The target was the phosphocarrier protein HPr from Planctomycetaceae.

Target sequence: MQESVCRQNVTVKMKQGLHLRPISEIVRISRNYACDFKISNGSRSGNAKEIYDLLELKAMPETELVLEANGDDANKLIEEIVSFFESGYKKFEETIDPSD

Starting nanobody, numbered sequentially along the chain: QVQLVESGGGLVQAGGSLRLSCGASGTSVDDVLIGWYRQASGKQRELVASILFDDLTEYADSVKGRFTISRDNAKNTVYLQMNSLKPEDTAVYYCKAIIEAGYGFLSYWGQGTQVTVSS

Predicted structure:
Amino acid sequence: MQESVCRQNVTVKMKQGLHLRPISEIVRISRNYACDFKISNGSRSGNAKEIYDLLELKAMPETELVLEANGDDANKLIEEIVSFFESGYKKFEETIDPSD
Amino acid sequence: QVQLVESGGGLVQAGGSLRLSCGASGTSVDDVLIGWYRQASGKQRELVASILFDDLTEYADSVKGRFTISRDNAKNTVYLQMNSLKPEDTAVYYCKAIIEAGYGFLSYWGQGTQVTVSS
């Protein structure tokens, strides 16, 4: 293998966008891995292990983000982050019951 | 409105310690991101440390192991404990609060407190 680069897109499904509680969770997950991890929102990008970097993405609801991890265990990190964006985020929104 | 008041700055010899306080009003420190920044003469303001409402912290590499950020929710105050101070830590130290607003964030700054470390 030339390098352990893992790249994937996710969509911001949080009704408030990428707000502080999801940011905290992403940082906590990212810090469990030694690999480099960058998240991009168009021309904005940041180190996903840093609170301020994720805040500066300014990711609105329905924004598509690019996940890019490089290093050992990059695949495991990306898998956990994708799972968060697909379902794990809902624990921060369960107090709101949208009309069916 | 949100107001932040820093205190605890002063003159200290290298190797010494100071504790800065950031007292908040108009918001609760357990709802926001609070950061300490510093600006040395002729330089850009830089992040020193931050603490989120769930105690997730972040530190600049230059201060890791020497500075500790903490929060006291009862006093609505965030502290920066600065140990093993060096002359290069000399700067005006500012407290900043970041609050969620709609789909974005609003920032509020304190007025700053001078820290001077003599050799």

Nothing was tested at the bench, and all the structures and binding effects described here are a model's predictions.

## Step 1: Two tyrosines in CDR2

Ser50Tyr/Thr57Tyr was predicted to be neutral. The binder's Ser50 had only grazed target Ile51, whereas tyrosine packed against target Ile51 and Tyr52 and hydrogen-bonded to Arg31. Position 57 kept its backbone hydrogen bond to Arg31, which needs no particular side chain. However, binder Asp54 lost its bonds to target Ser24 and Arg28, so gains and losses may have cancelled. The starting sequence remained the working design.

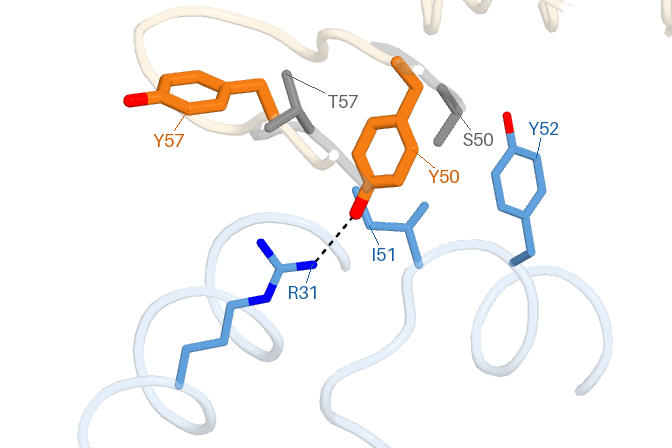
Ser50Tyr/Thr57Tyr beside target Arg31, Ile51 and Tyr52, with old side chains in gray, new ones in orange and target residues in blue. Only one of the repeated predictions is pictured each time, with dashes for its possible hydrogen bonds; the discussion ignores those that don't recur across predictions.

## Step 2: Positions 52 and 55

With Leu52Tyr/Asp55Gln, the nanobody was predicted to bind far more weakly. Its new tyrosine still packed on target Leu20 and Ser24 and added a hydrogen bond to Arg21, while Gln55 lost the aspartate's faint contact with Arg28. Nearby, binder Phe53 left Leu20 and Asp54 lost its bond to Ser24. The larger ring may have displaced its neighbours, a cost that new salt bridges elsewhere apparently did not repay. Both edits were dropped.

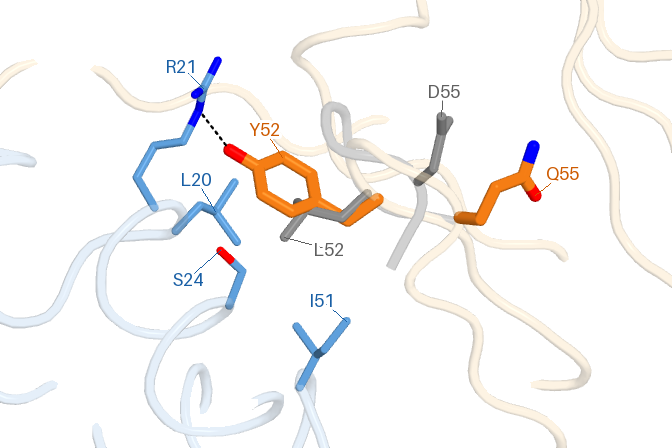
Leu52Tyr/Asp55Gln with target Leu20, Arg21, Ser24 and Ile51.

## Step 3: Across CDR2 and CDR3

Leu52Thr/Ile98Arg/Gly102Ala ranked far lower and was discarded. The complex could not be modelled reliably, leaving no new contacts to read. Binder Leu52 had covered target Leu20 and Ser24, Ile98 had rested on target Tyr52 and Leu55, and Gly102 had brushed Gln16. Shrinking one hydrophobic side chain and giving another a charge could plausibly undo that packing.

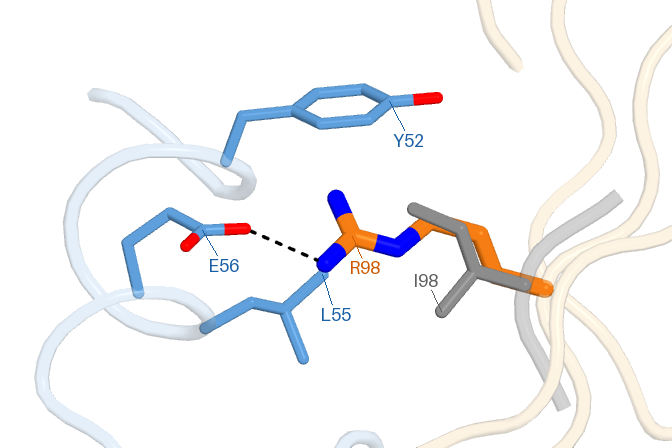
Ile98Arg with target Tyr52, Leu55 and Glu56.

## Step 4: Positions 33 and 98

Leu33Tyr/Ile98Leu gave a poorer predicted binder and was not kept. In CDR1, Tyr33 retained target Ile51 and also reached Leu55. In CDR3, Leu98 held Leu55 but lost target Tyr52. Leucine and isoleucine are equal in size but branch at different carbons, so shape may have mattered, although crowding by the tyrosine was also possible.

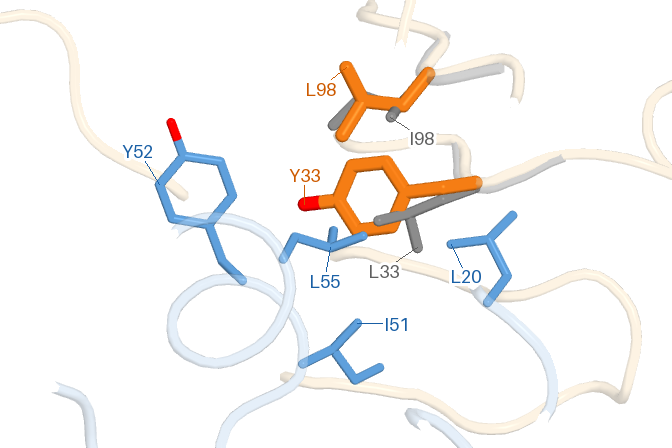
Leu33Tyr/Ile98Leu with target Leu20, Ile51, Tyr52 and Leu55.

## Step 5: Two acidic residues in CDR2

Asp54Trp/Glu58Lys was predicted to be damaging. Binder Glu58 had sat close to target Glu50, a like charge, and lysine turned that pairing into a salt bridge. Yet lysine gave up both the packing on target Ile51 and the hydrogen bond to its backbone. Trp54 merely leaned on target Arg28, where aspartate had bonded to Arg28 and Ser24. One new salt bridge seemed too little compensation, and the working design stayed unchanged.

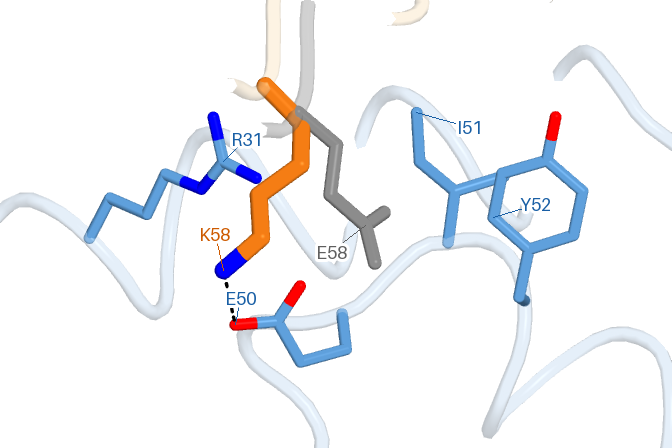
Glu58Lys with target Arg31, Glu50, Ile51 and Tyr52.

## Step 6: Positions 50 and 103

The Ser50Arg/Tyr103Ser variant ranked lower and was set aside. Arg50 packed on target Tyr52. In CDR3, Tyr103 had spanned the target's loop residues Gln16, Met60 and Pro61, but the short serine reached only Met60. Binder Asp54 also lost its hydrogen bonds to Ser24 and Arg28. Uncovering the loop surface probably contributed to the decline.

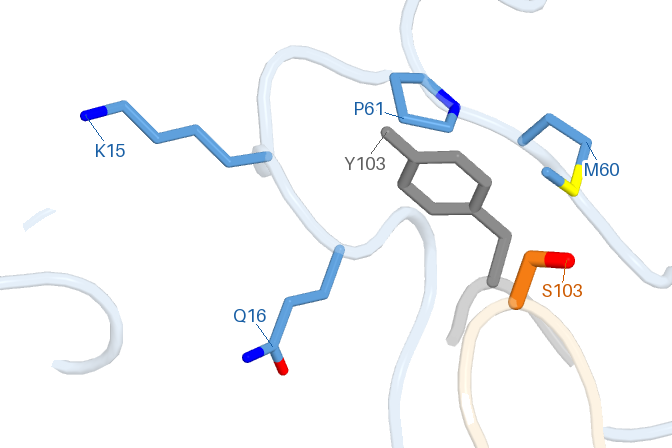
Tyr103Ser with target Lys15, Gln16, Met60 and Pro61.

## Step 7: Positions 100 and 103

Glu100Asp/Tyr103Leu was predicted to be beneficial and became the working design. Like the longer glutamate, Asp100 packed on target His19 and Leu20 and hydrogen-bonded to the Leu20 backbone. Leu103 covered Gln16, Met60 and Pro61 just as tyrosine had. The new contact came from binder Phe105, which now touched His19. The smaller side chains may have let CDR3 settle more snugly, though neither edit could be credited alone.

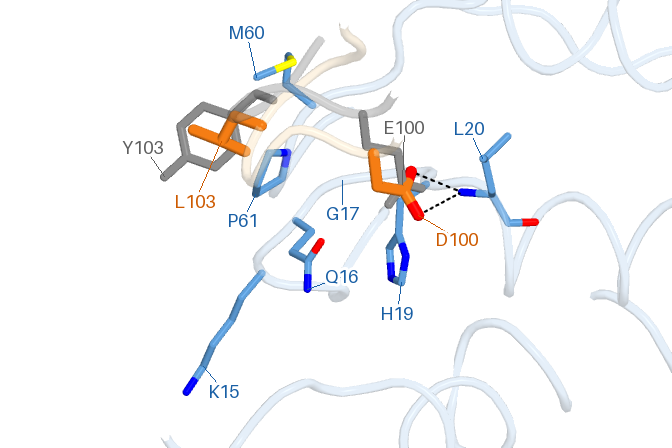
Glu100Asp/Tyr103Leu with target Gln16, His19, Leu20, Met60 and Pro61.

## Step 8: Positions 50, 58 and 99

Adding Ser50Ala/Glu58Gln/Ile99Leu gave a better predicted binder, and all three edits were carried forward. Gln58 preserved glutamate's packing on target Glu50 and Ile51 and its hydrogen bonds to the backbone of Ile51 and Tyr52. Its neutral amide also hydrogen-bonded to Glu50, replacing a like-charge pairing, which was the likeliest source of the gain. Ala50 lay against target Tyr52, as serine by then did, and Leu99 only brushed Leu20. Binder Ile98 lost contact with Leu55.

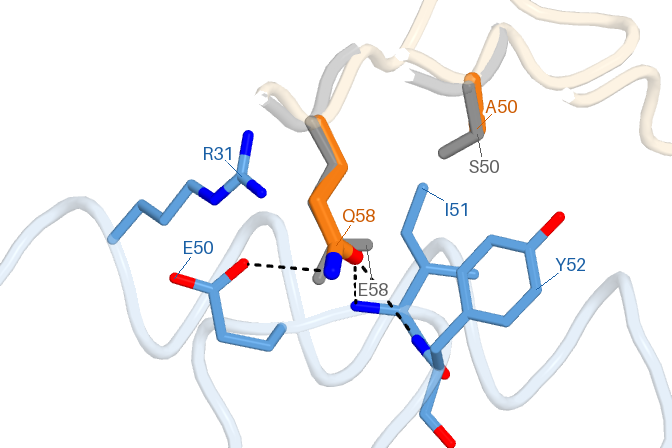
Ser50Ala/Glu58Gln with target Arg31, Glu50, Ile51 and Tyr52.

## Step 9: Positions 50 and 54

Ala50Ser/Asp54Glu left predicted binding about the same and was not adopted. Either small residue at binder position 50 packed on target Tyr52. The longer Glu54 moved its salt bridge from target Arg28 to Arg21 and lost the bond to Ser24, while keeping its backbone hydrogen bond to Arg28. Binder Leu52 reached Ile51, Phe53 formed a backbone bond to Arg28, and Ile98 regained Leu55. Either arginine seemed a workable partner for the acid.

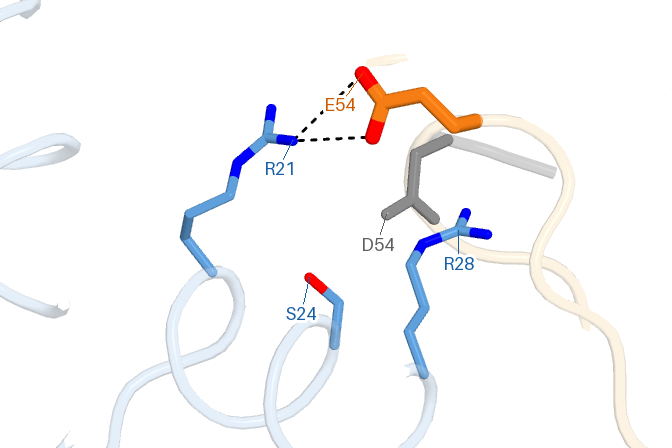
Asp54Glu with target Arg21, Ser24 and Arg28.

## Step 10: One edit in each CDR

Gly35Asn/Leu56Pro/Phe105Met was predicted to be strongly deleterious and was dropped. Asn35 packed and hydrogen-bonded on target Tyr52, but binder Tyr37 and Ala50 lost their packing on that ring. Pro56 kept leucine's contacts with target Ser24, Val27 and Ile51 but not Arg28, and proline also restricts the backbone. Met105 retained Leu20 and Leu55 while losing His19. Any of these disturbances could have contributed.

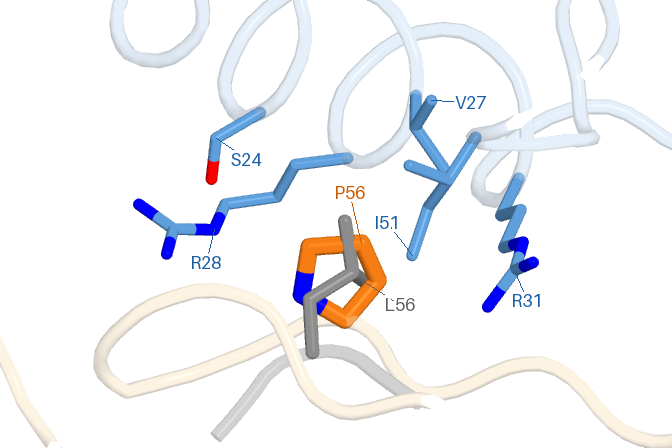
Leu56Pro with target Ser24, Val27, Arg28, Arg31 and Ile51.

## Step 11: Positions 54, 100 and 102

Asp54Glu/Asp100Ser/Gly102Leu was predicted to be tolerated, without improving on the working design. Glu54 again paired with target Arg21, this time with no bond to Arg28. Ser100 lost the packing on target His19 and Leu20 but kept the hydrogen bond to the Leu20 backbone, suggesting that this bond did not require a charge. Leu102 skimmed Gln16 much as glycine had, and binder Leu103 lost its contact there. None of the edits was kept.

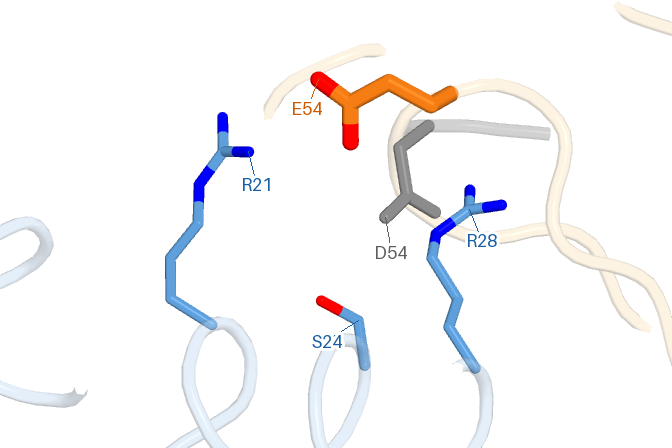
Asp54Glu with target Arg21, Ser24 and Arg28.

## Step 12: Positions 99 and 105

The nanobody carrying Leu99Gly/Phe105His was predicted to bind more weakly and was discarded. Phe105 had packed on target His19, Leu20 and Leu55, whereas the smaller, more polar histidine found no stable contact. Binder Ile98 also left target Tyr52. Position 99 remained marginal to the interface, so lost hydrophobic packing was the more visible explanation, although glycine may also have loosened CDR3.

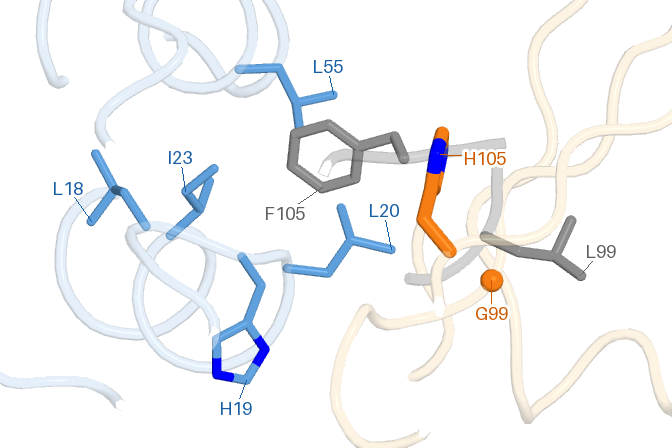
Leu99Gly/Phe105His with target His19, Leu20, Ile23 and Leu55.

## Step 13: Positions 58, 100 and 103

Gln58Asn/Asp100Glu/Leu103His ranked lower and was not retained. Both CDR3 residues kept their contacts and gained a hydrogen bond, Glu100 to target His19 and His103 to the Lys15 backbone. Asn58 bonded to target Arg31 and Glu50 but, being a carbon shorter than glutamine, no longer reached the backbone of Ile51 and Tyr52. Those backbone bonds may have been worth more than the new ones, though this step also reversed the earlier edit at position 100.

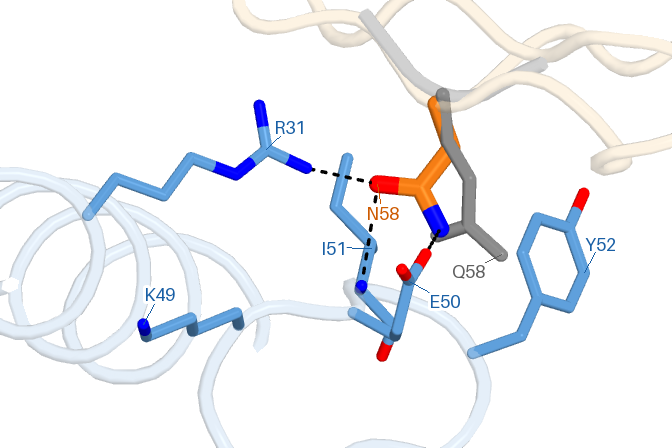
Gln58Asn with target Arg31, Glu50, Ile51 and Tyr52.

## Step 14: Positions 52 and 105

Leu52Met/Phe105Tyr was predicted to be neutral, so the working design stood. The flexible Met52 kept target Leu20 and Ser24 and extended to Ile51. Tyr105 stayed on target Leu55 and exchanged packing on His19 and Leu20 for a hydrogen bond to the Leu18 backbone. Both edits preserved the general character of the side chain, which may explain why they were accommodated.

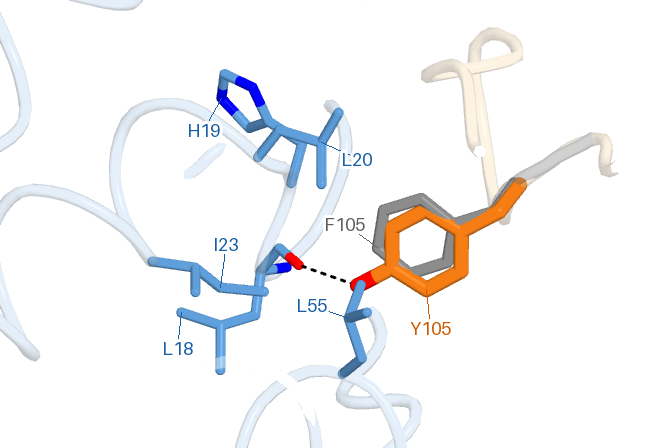
Phe105Tyr with target Leu18, His19, Leu20 and Leu55.

## Step 15: Positions 35, 100 and 103

Gly35Ala/Asp100Ile/Leu103Lys produced a much poorer predicted binder and was dropped. Ala35, like glycine, scarcely met target Tyr52. Ile100 still packed on target His19 and Leu20 but, lacking a polar side chain, lost the bond to the Leu20 backbone. Lys103 made no lasting contact where leucine had covered Gln16, Met60 and Pro61. Losing two CDR3 footholds together probably accounted for the large decline.

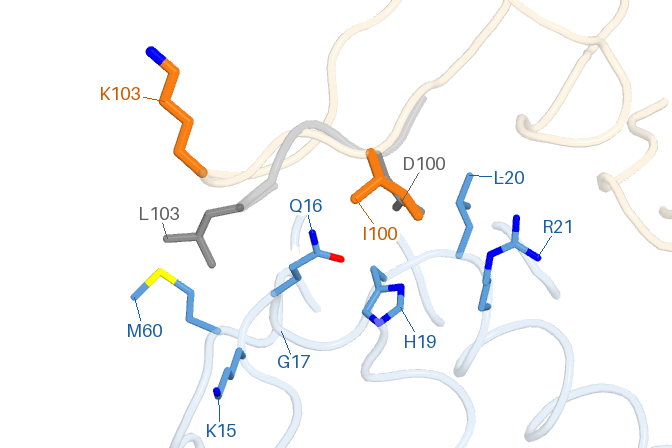
Asp100Ile/Leu103Lys with target Gln16, His19, Leu20 and Met60.

## Step 16: Positions 58 and 105

Gln58Tyr/Phe105Thr was predicted to be severely damaging. Tyr58 only grazed target Glu50, abandoning glutamine's hydrogen bonds and packing along Glu50, Ile51 and Tyr52. Thr105 was apparently too short to replace phenylalanine, keeping just a faint contact with target Leu55. A new bond from binder Asp100 to His19 did not rescue the variant, and it was discarded.

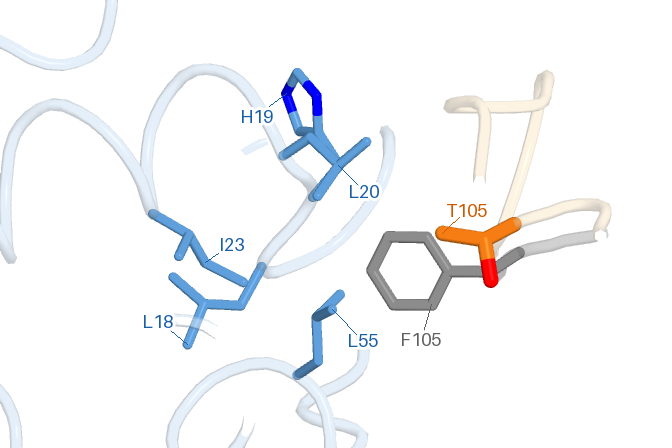
Phe105Thr with target His19, Leu20, Ile23 and Leu55.

## Step 17: Positions 35 and 54

With Gly35Pro/Asp54His, the design ranked lower, and neither edit was kept. Pro35 packed on target Tyr52, but binder Tyr37 and Ala50 lost that contact, as they had alongside Asn35. His54 behaved like the earlier tryptophan, resting on target Arg28 without a salt bridge or hydrogen bond. A ring seemed a poor substitute for an acid beside the target's arginines, though proline may have shared the blame.

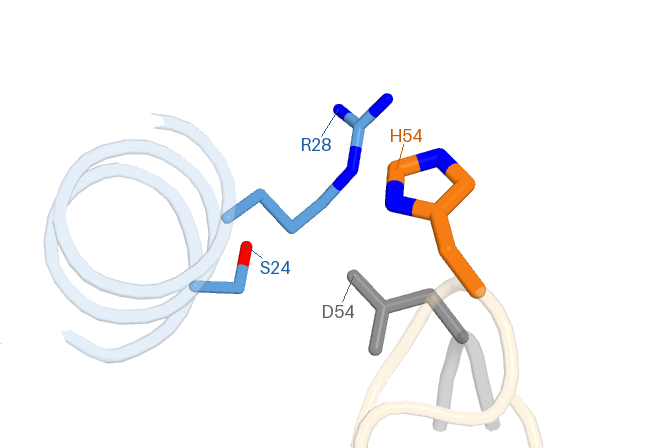
Asp54His with target Ser24 and Arg28.

## Step 18: Two glutamates

Asp54Glu/Leu99Glu was predicted to be advantageous and became the working design. Glu54 traded the Arg28 salt bridge and Ser24 bond for a salt bridge to target Arg21, keeping its backbone bond to Arg28. Binder Leu52, Phe53 and Ile98 gained the same contacts as in step 9. Because Glu54 had twice appeared in neutral variants, Glu99 or the combination may have mattered. Yet Glu99, like leucine, hardly touched target Leu20, so the contacts did not explain the gain.

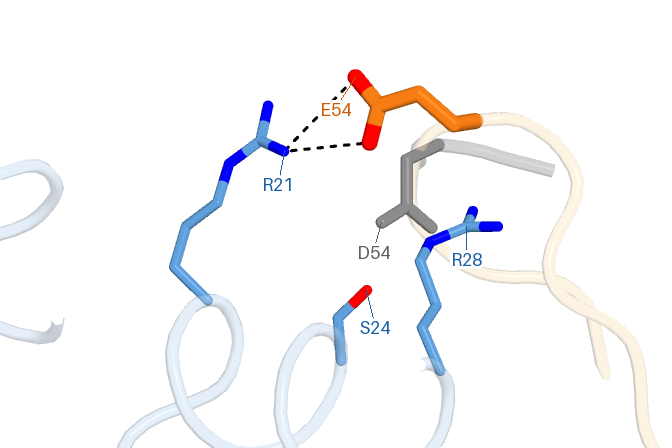
Asp54Glu with target Arg21, Ser24 and Arg28.

## The resulting design

The design from step 18 was the best overall, with a confidently modelled interface and a far higher predicted ranking than the start. It carried Ser50Ala/Asp54Glu/Glu58Gln/Ile99Glu/Glu100Asp/Tyr103Leu.

Final sequence: QVQLVESGGGLVQAGGSLRLSCGASGTSVDDVLIGWYRQASGKQRELVAAILFEDLTQYADSVKGRFTISRDNAKNTVYLQMNSLKPEDTAVYYCKAIEDAGLGFLSYWGQGTQVTVSS

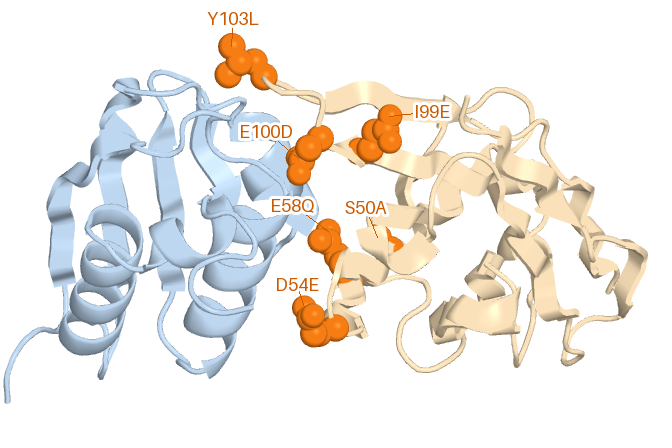
The whole final complex, with the target in pale blue, the binder in pale orange and side chains that differ from the start as orange spheres.

## What this target wants from a binder

The predictions favored hydrophobic cover over the target's helical residues Leu20, Ile51, Tyr52 and Leu55. Binder Leu33, Leu52, Phe53, Leu56, Ile98 and Phe105 supplied much of it, while Tyr37, Leu47 and Ala50 also packed on target Tyr52. Methionine at binder position 52 and tyrosine at 105 were tolerated together. Leucine at 103 suited the target's loop surface of Gln16, Met60 and Pro61.

Around that packing, the predictions favored three polar anchors on the binder. Position 54 did best with an acid facing target Arg21 or Arg28. At 58, glutamine reached the backbone of target Ile51 and Tyr52 without repelling Glu50. At 100, a short polar residue, aspartate in the best design, bonded to the target's Leu20 backbone.

The predictions argued against replacing the binder's Gly35 or Leu56, and against rings at 54, lysine, asparagine or tyrosine at 58, arginine at 98, isoleucine at 100, serine or lysine at 103, and histidine or threonine at 105. Every step combined edits, so these preferences remained inferences. Across the steps, a new hydrogen bond or salt bridge seldom appeared to compensate for lost packing or a lost bond to the target's backbone.